Scientist: How does a nanobody grip a site made mostly of loops, where greasy side chains sit among charges and exposed backbone? That is the problem this plastocyanin from Thermoleophilum album poses.

The target sequence is: MPTVRNSSAIVGAARKAVHLARSPAGRRPRPLPVWSLLMAAGIVAASGCGQVERGGRGFARAVPGASVQVTAREYGFTPARIDLARAGRLRFVVRNVGSLPHDLRLRDERGRELGGTPAFERGSRTVTFVLRPGRYTYYCSIGDHEQLGMRGVLVVRTR

The starting nanobody is: EVQLQESGGGLVQAGGSLRLSCAASGSISSLHTQGWYRQAPGKQREVVAVILSDGTTAYVDSVKGRFTISRDNAKNTVYLQMNSLKPEDTAVYYCNVKKSRSSSDLEWGKGTLVTVSS

Predicted structure:
């Protein structure tokens, strides 16, 4: 048997957990009234075209019946925030540009999963949800990807 | 509750091979994903390979063609065959499992050290 000749050892009991945002827990009622009133100005609302053309780094706005493009990669979604103007249908077009399989799953504020895409490698998948008003999380369910930051917030407004 | 135990690490010369094992025990009715990760000193933990419940596998680019993840469902064990090892592969290797899509179902092993000498 050849013997291993190097005595250098890498010691590493330390688990570097992810640097997910520390608190995925905690439902917390946000002070929506102040925030909502400012947003109610509709100043940033796209004119109901359904597809957010601007996207900005982490934000998209949609109306019922629209599609929203979401790019997946290690470890994040772009955009990470989507506002749906009111209850109704929203179609996610999810493009995986990473090297690992990803999915996009949706859960409501109580943690109940509402479905999503299957896991897939590079390419695109679509999924459509019919949504009531509320706050939802879209996330990748593969391994520790959500903990590493693969999640976003979907807010469905009452009006 | 799932408990994970890695084994198979050690000291090996560059170009050599090792096979890591990750045995799972406890309440295992179904698994969503399983994977191997590694952490070198002073670096963040990175993914090495994943295997999905349907058998689909994927690898980080730096190990493609050299490493193979596999699963034996009868033994509740996931393997990482590591060939053509390089000094850059030196790290503590961790397995994990995710029993469902919930993040609270993510479990990690304690790790096994792999040292690749030049």
């Amino acid at each position: 048997m050849p013997t291993v000749r190097n005595s250098s050892a890498i010691v590493g009991a330390a688990r570097k957990a992810v640097h997910l945002a520390r608190s995925p827990a905690g439902r917390r009622p946000r002070p929506l009234p102040v925030w909502s009133l400012l947003m109610a100005a509709g100043i940033v609302a796209a004119s109901g075209c359904g597809q957010v053309e601007r996207g900005g780094r982490g934000f998209a706005r949609a109306v019922p019946g629209a599609s929203v493009q979401v790019t997946a990669r290690e470890y994040g979604f772009t955009p990470a925030r989507i506002d749906l103007a009111r209850a109704g249908r929203l179609r996610f077009v999810v493009r995986n540009v990473g090297s690992l399989p990803h999915d996009l799953r949706l859960r409501d504020e109580r943690g109940r999963e509402l479905g999503g895409t299957p896991a897939f490698e590079r390419g695109s998948r679509t999924v459509t949800f019919v949504l009531r008003p509320g706050r939802y999380t879209y996330y990748c369910s593969i391994g520790d990807h959500e903990q590493l930051g693969m999640r976003g917030v979907l807010v469905v407004r009452t009006r | 509750e799932v408990q994970l135990q890695e084994s198979g690490g050690g000291l090996v010369q560059a170009g050599g091979s090792l096979r890591l094992s990750c045995a799972a025990s406890g309440s295992i009715s179904s698994l969503h994903t399983q994977g191997w990760y590694r952490q070198a000193p002073g670096k963040q933990r990175e993914v090495v390979a994943v295997i999905l419940s349907d058998g689909t596998t994927a690898y980080v680019d730096s190990v493609k063609g050299r490493f193979t993840i596999s699963r034996d469902n009868a033994k509740n064990t996931v393997y990482l065959q590591m060939n053509s090892l390089k000094p850059e592969d030196t790290a503590v290797y961790y397995c994990n499992v995710k029993k469902s899509r919930s993040s609270s179902d993510l479990e990690w092993g304690k790790g096994t050290l792999v040292t690749v000498s030049s």

Colleague: The structures and each change in binding are computational predictions, unconfirmed by measurement. Numbering runs sequentially along each chain, not by an antibody scheme, and every mutation is in the binder.

Scientist: A58 in CDR2 rests against target L100 and P101. K98 in CDR3 hydrogen-bonds to the backbone of target S141 and G143. Would A58I with K98H help or hurt?

Colleague: Hurt, by prediction. No reliable pose emerges. Isoleucine may crowd the target, or histidine may miss the backbone that lysine reaches.

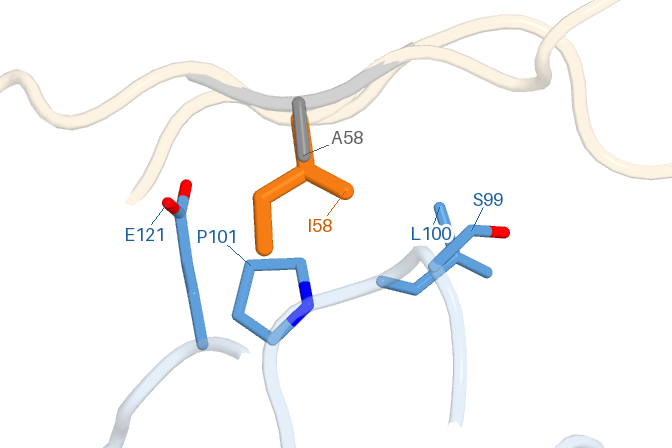
A58I near target L100 and P101, with the old side chain gray, the new one orange and target residues blue. Dashes in these pictures mark polar contacts in a single prediction; the description keeps to bonds found in a majority of the models.

Scientist: S102 in CDR3 makes no lasting contact. Say we engineer in S102Y. Gain, loss or no real change?

Colleague: A predicted loss. The binder's placement becomes uncertain, so there are no contacts to explain it.

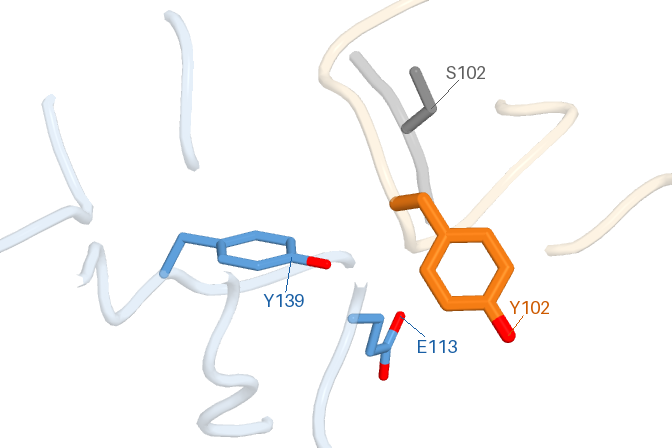
S102Y with target E113 and Y139.

Scientist: H32 in CDR1 hydrogen-bonds to target S141. R101 in CDR3 lies against target E113, S141 and the like-charged R105. Is H32Y with R101K better, worse or the same?

Colleague: Worse, as computed. The pose is again unreliable, and I can't separate the mutations' effects.

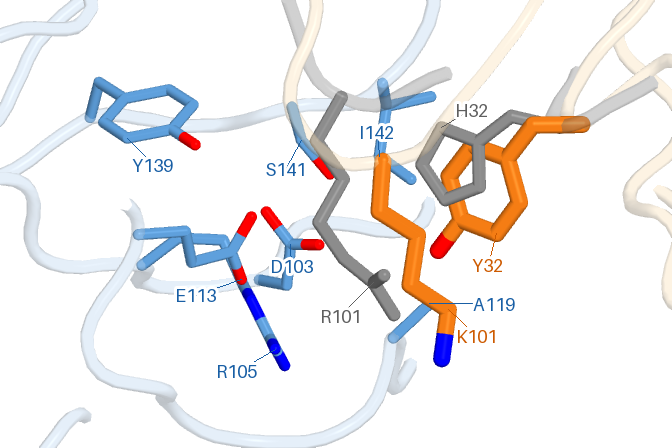
H32Y and R101K with target D103, R105, E113 and S141.

Scientist: Back to A58, against target L100 and P101, and the uninvolved S102. Would A58G with S102Y help or hurt?

Colleague: Help greatly, the predictions say, making this the best design so far. The pose shifts: G58 only grazes those residues, Y102 meets target E113, and binder T56 reaches target P101. Since S102Y alone hurt, glycine makes the difference here, perhaps by letting CDR2 settle differently.

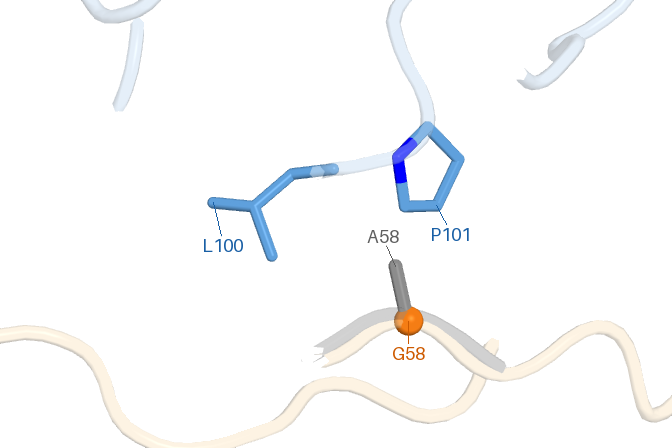
A58G beside target L100 and P101.

Scientist: From that design, T33 in CDR1 touches target I142 and hydrogen-bonds to the G143 backbone. R101 now has a salt bridge with target E113. Gain or loss for T33L with R101A?

Colleague: A large predicted loss. L33 still touches I142 but loses the hydrogen bond, A101 makes no steady contact, and binder H32 lets go of target S141. Those lost polar links probably outweigh the new contacts made elsewhere.

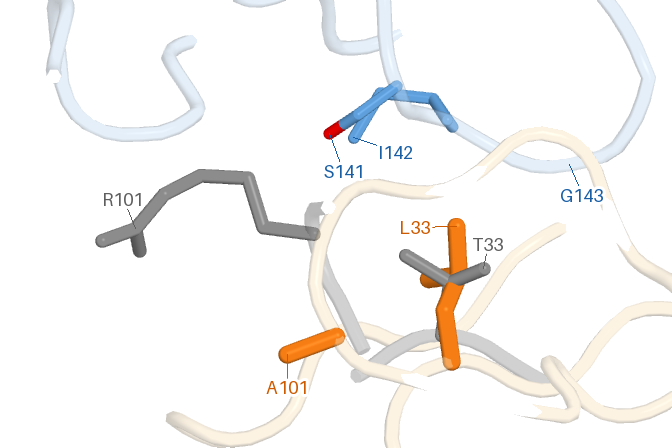
T33L and R101A with target S141, I142 and G143.

Scientist: Is R101S alone, replacing the arginine that pairs with target E113, better or worse?

Colleague: About the same in the model, so arginine stays. Serine hydrogen-bonds to E113. Giving up the salt bridge may be offset by relieving repulsion from target R105.

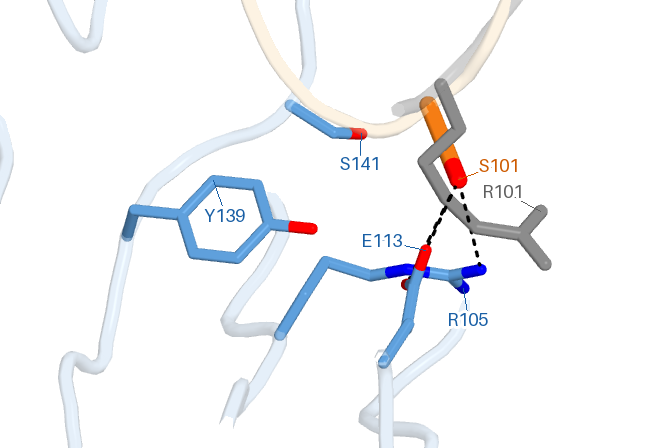
R101S with target R105, E113 and S141.

Scientist: H32 bonds to both the side chain and backbone of target S141, and Y102 leans on target E113. Would H32Y with Y102S help or hurt?

Colleague: Neither, really, by prediction, so neither is kept. Y32 hydrogen-bonds to target D103 and S141, while S102 loses touch. The effects could cancel, or Y102 may contribute little.

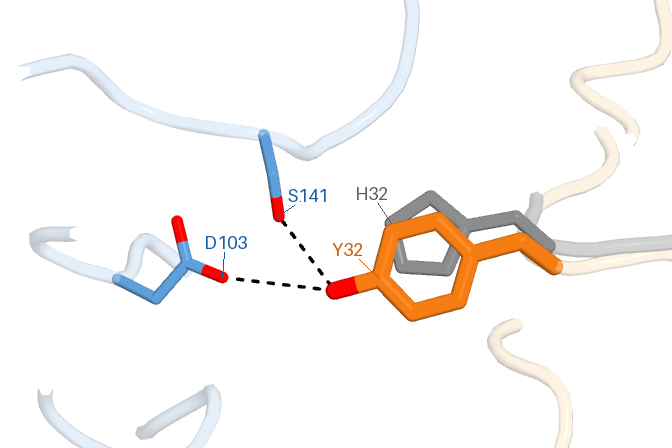
H32Y with target D103 and S141.

Scientist: Say the next step is H32G, removing that partner of target S141. Gain or loss?

Colleague: A large computed loss, with no trustworthy pose. Histidine and tyrosine can both hydrogen-bond to S141, whereas glycine has no side chain to offer and may also loosen the loop.

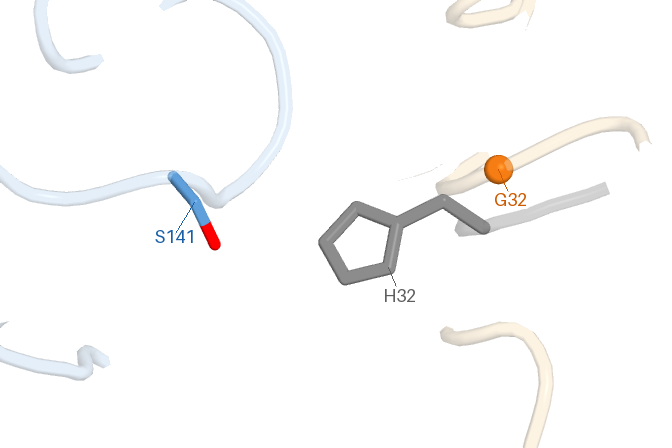
H32G beside target S141.

Scientist: G58 skims target L100 and P101, and K98 bonds to the backbone of target S141 and G143. Is G58I with K98E better or worse?

Colleague: Predicted to be far worse, and the binder can't be placed reliably. Glutamate's carboxylate cannot donate hydrogen bonds to backbone carbonyls as lysine can, and isoleucine may be too bulky. Either could be responsible.

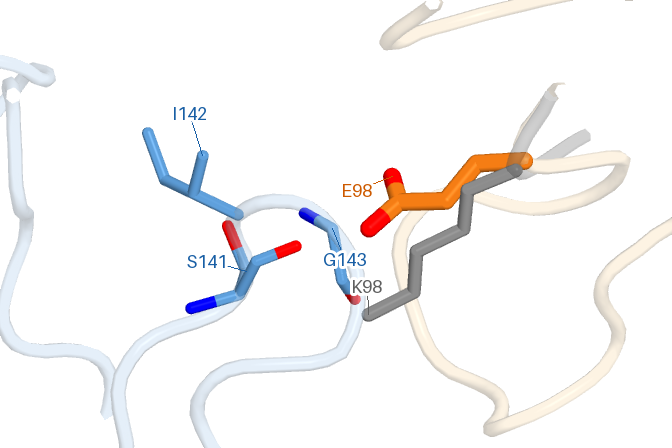
K98E with target S141, I142 and G143.

Scientist: Y102 sits against target E113. Would Y102F help or hurt?

Colleague: Neither, as modelled, and tyrosine stays. Phenylalanine touches E113 too, so the hydroxyl seems dispensable.

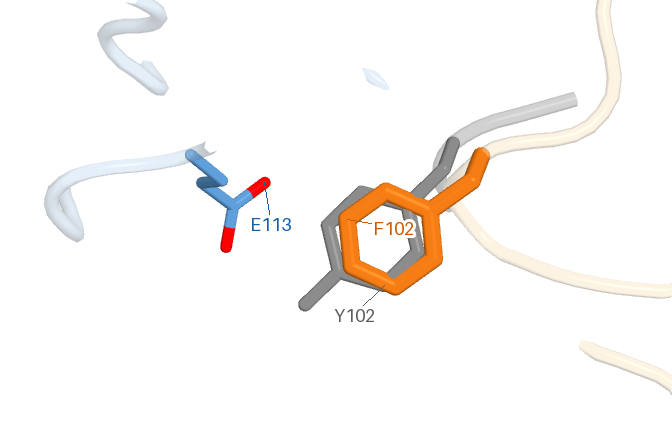
Y102F beside target E113.

Scientist: V50 in CDR2 contacts target P101, and L106 in CDR3 covers target G143 and D144. Gain or loss for V50T with L106V?

Colleague: A large predicted loss. T50 leaves P101 and only brushes target I142, V106 keeps just D144, and binder T56 also loses P101. Making one side chain polar and the other shorter probably loosens the fit.

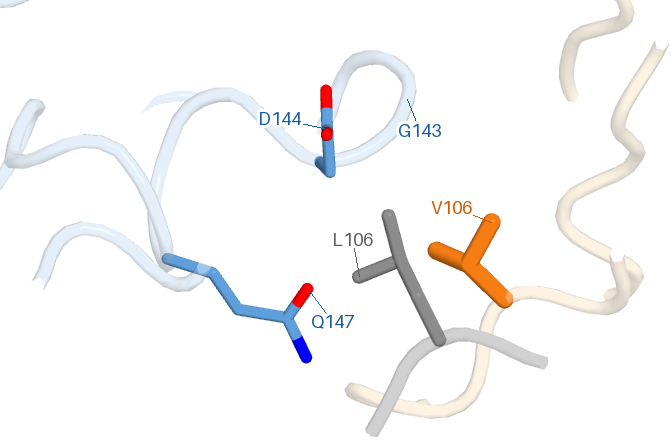
L106V with target G143, D144 and Q147.

Scientist: L31 in CDR1 has no steady target contact. Is L31F better, worse or the same?

Colleague: Better by prediction, and it becomes the best design so far. The pose shifts, but F31 makes no steady contact either, so the contacts don't explain it.

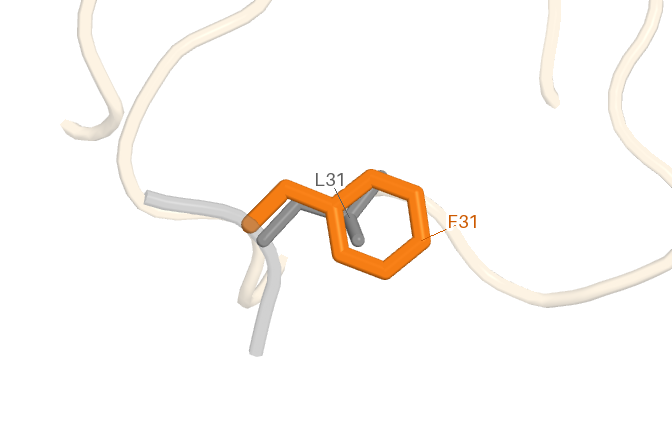
L31F, with no target residue close enough to be drawn.

Scientist: In that design's CDR2, T56 touches target P101 and E121, and Y59's backbone hydrogen-bonds to target S99. Would T56L with Y59V help or hurt?

Colleague: Help, as computed, and both carry forward. L56 spreads across target P101, A119, F120 and E121. V59 loses the hydrogen bond and only skims S99 and L100, but binder V60 now meets target L100. Broader nonpolar contact is a plausible reason, though neither mutation is tested alone.

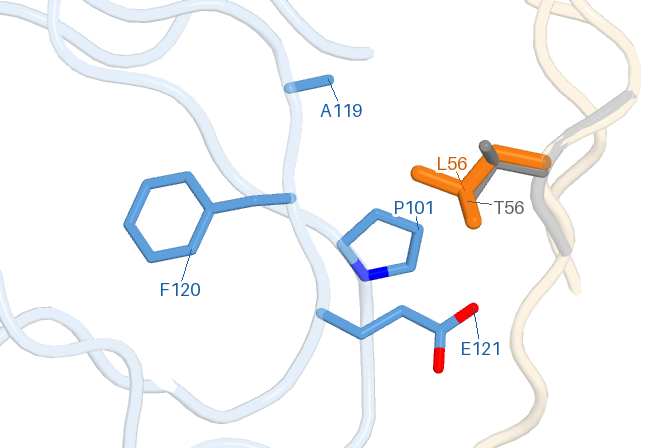
T56L with target P101, A119, F120 and E121.

Scientist: The backbone of S104 in CDR3 hydrogen-bonds to target Q147. Say we engineer in S104D. Gain or loss?

Colleague: No real predicted change, so serine stays. D104 makes only glancing contact with Q147, suggesting that the bond matters little.

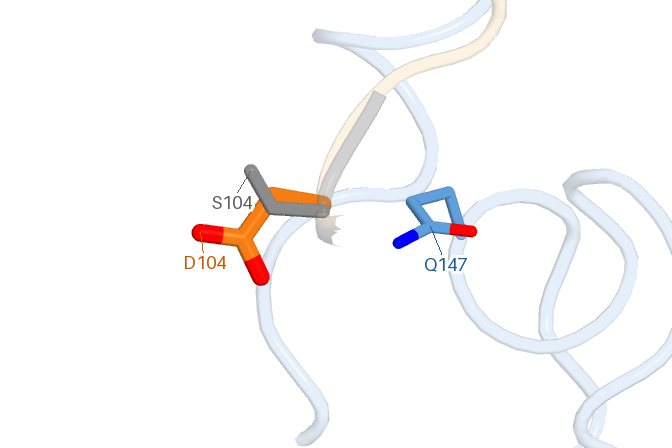
S104D beside target Q147.

Scientist: T33 touches target I142 and bonds to the G143 backbone. Is T33N better or worse?

Colleague: Much the same in the model, and threonine stays. Asparagine preserves both interactions, so another small polar side chain apparently serves.

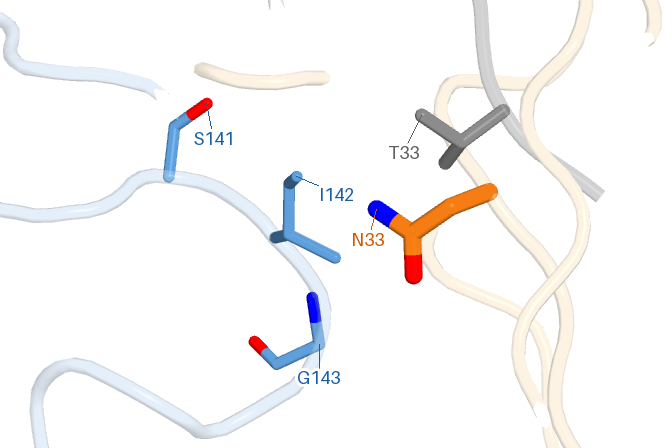
T33N with target S141, I142 and G143.

Scientist: With H32 bonded to target S141 and S104 to target Q147, would H32Y with S104G help or hurt?

Colleague: Neither, by prediction, and the pair isn't kept. Y32 again bonds to target D103 and S141. G104 retains the Q147 bond, which uses the binder's backbone and needs no side chain.

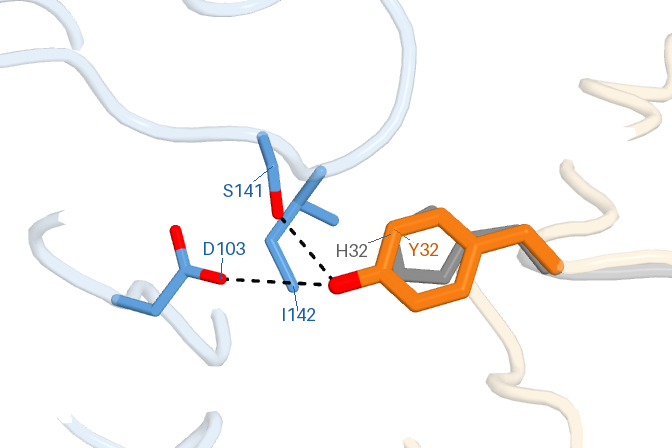
H32Y with target D103, S141 and I142.

Scientist: D105 in CDR3 has no lasting target contact. Gain or loss for D105Q?

Colleague: No real computed change, so aspartate stays. Q105 also makes no steady contact, and the charge here seems unimportant.

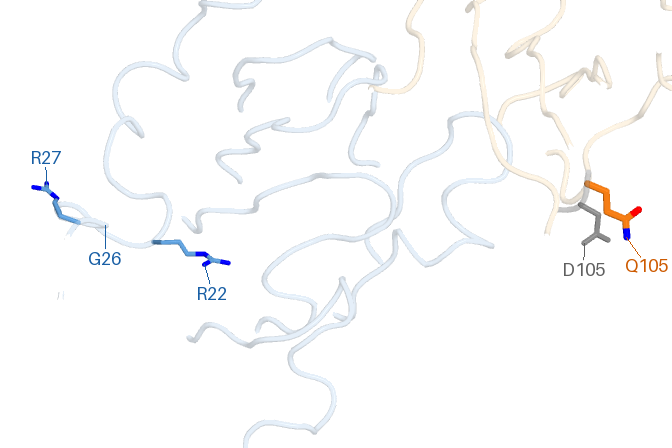
D105Q with target R22, G26 and R27.

Scientist: Which design comes out best overall?

Colleague: The one carrying L31F, T56L, A58G, Y59V and S102Y. Its interface is confidently modelled, and it is predicted to bind far better than the start.

Its sequence is: EVQLQESGGGLVQAGGSLRLSCAASGSISSFHTQGWYRQAPGKQREVVAVILSDGLTGVVDSVKGRFTISRDNAKNTVYLQMNSLKPEDTAVYYCNVKKSRYSSDLEWGKGTLVTVSS

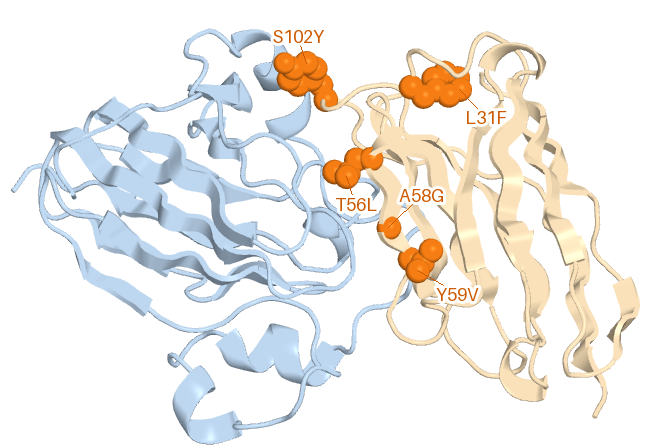
The final complex, with the target pale blue, the binder pale orange and side chains that differ from the start as orange spheres.

Scientist: So what does this target want from a binder?

Colleague: The predictions favor polar partners for the target loop from S141 to D144: histidine or tyrosine at binder position 32, threonine or asparagine at 33, lysine at 98, and framework Y37 bonding to D144, with L106 lying over the loop. Around target L100, P101 and F120, they favor nonpolar contact from binder V50, L52, L56 and V60, with glycine at 58. Target E113 accepts arginine or serine at binder 101. Binder positions 102, 104 and 105 look tolerant in the improved designs, and F31 helps for reasons that remain unclear.

They argue most directly against glycine at 32. Bulk at 58, replacing K98, removing the polar groups at 33 and 101, and combining a polar 50 with a shorter 106 also look unfavorable, though that evidence comes only from paired mutations.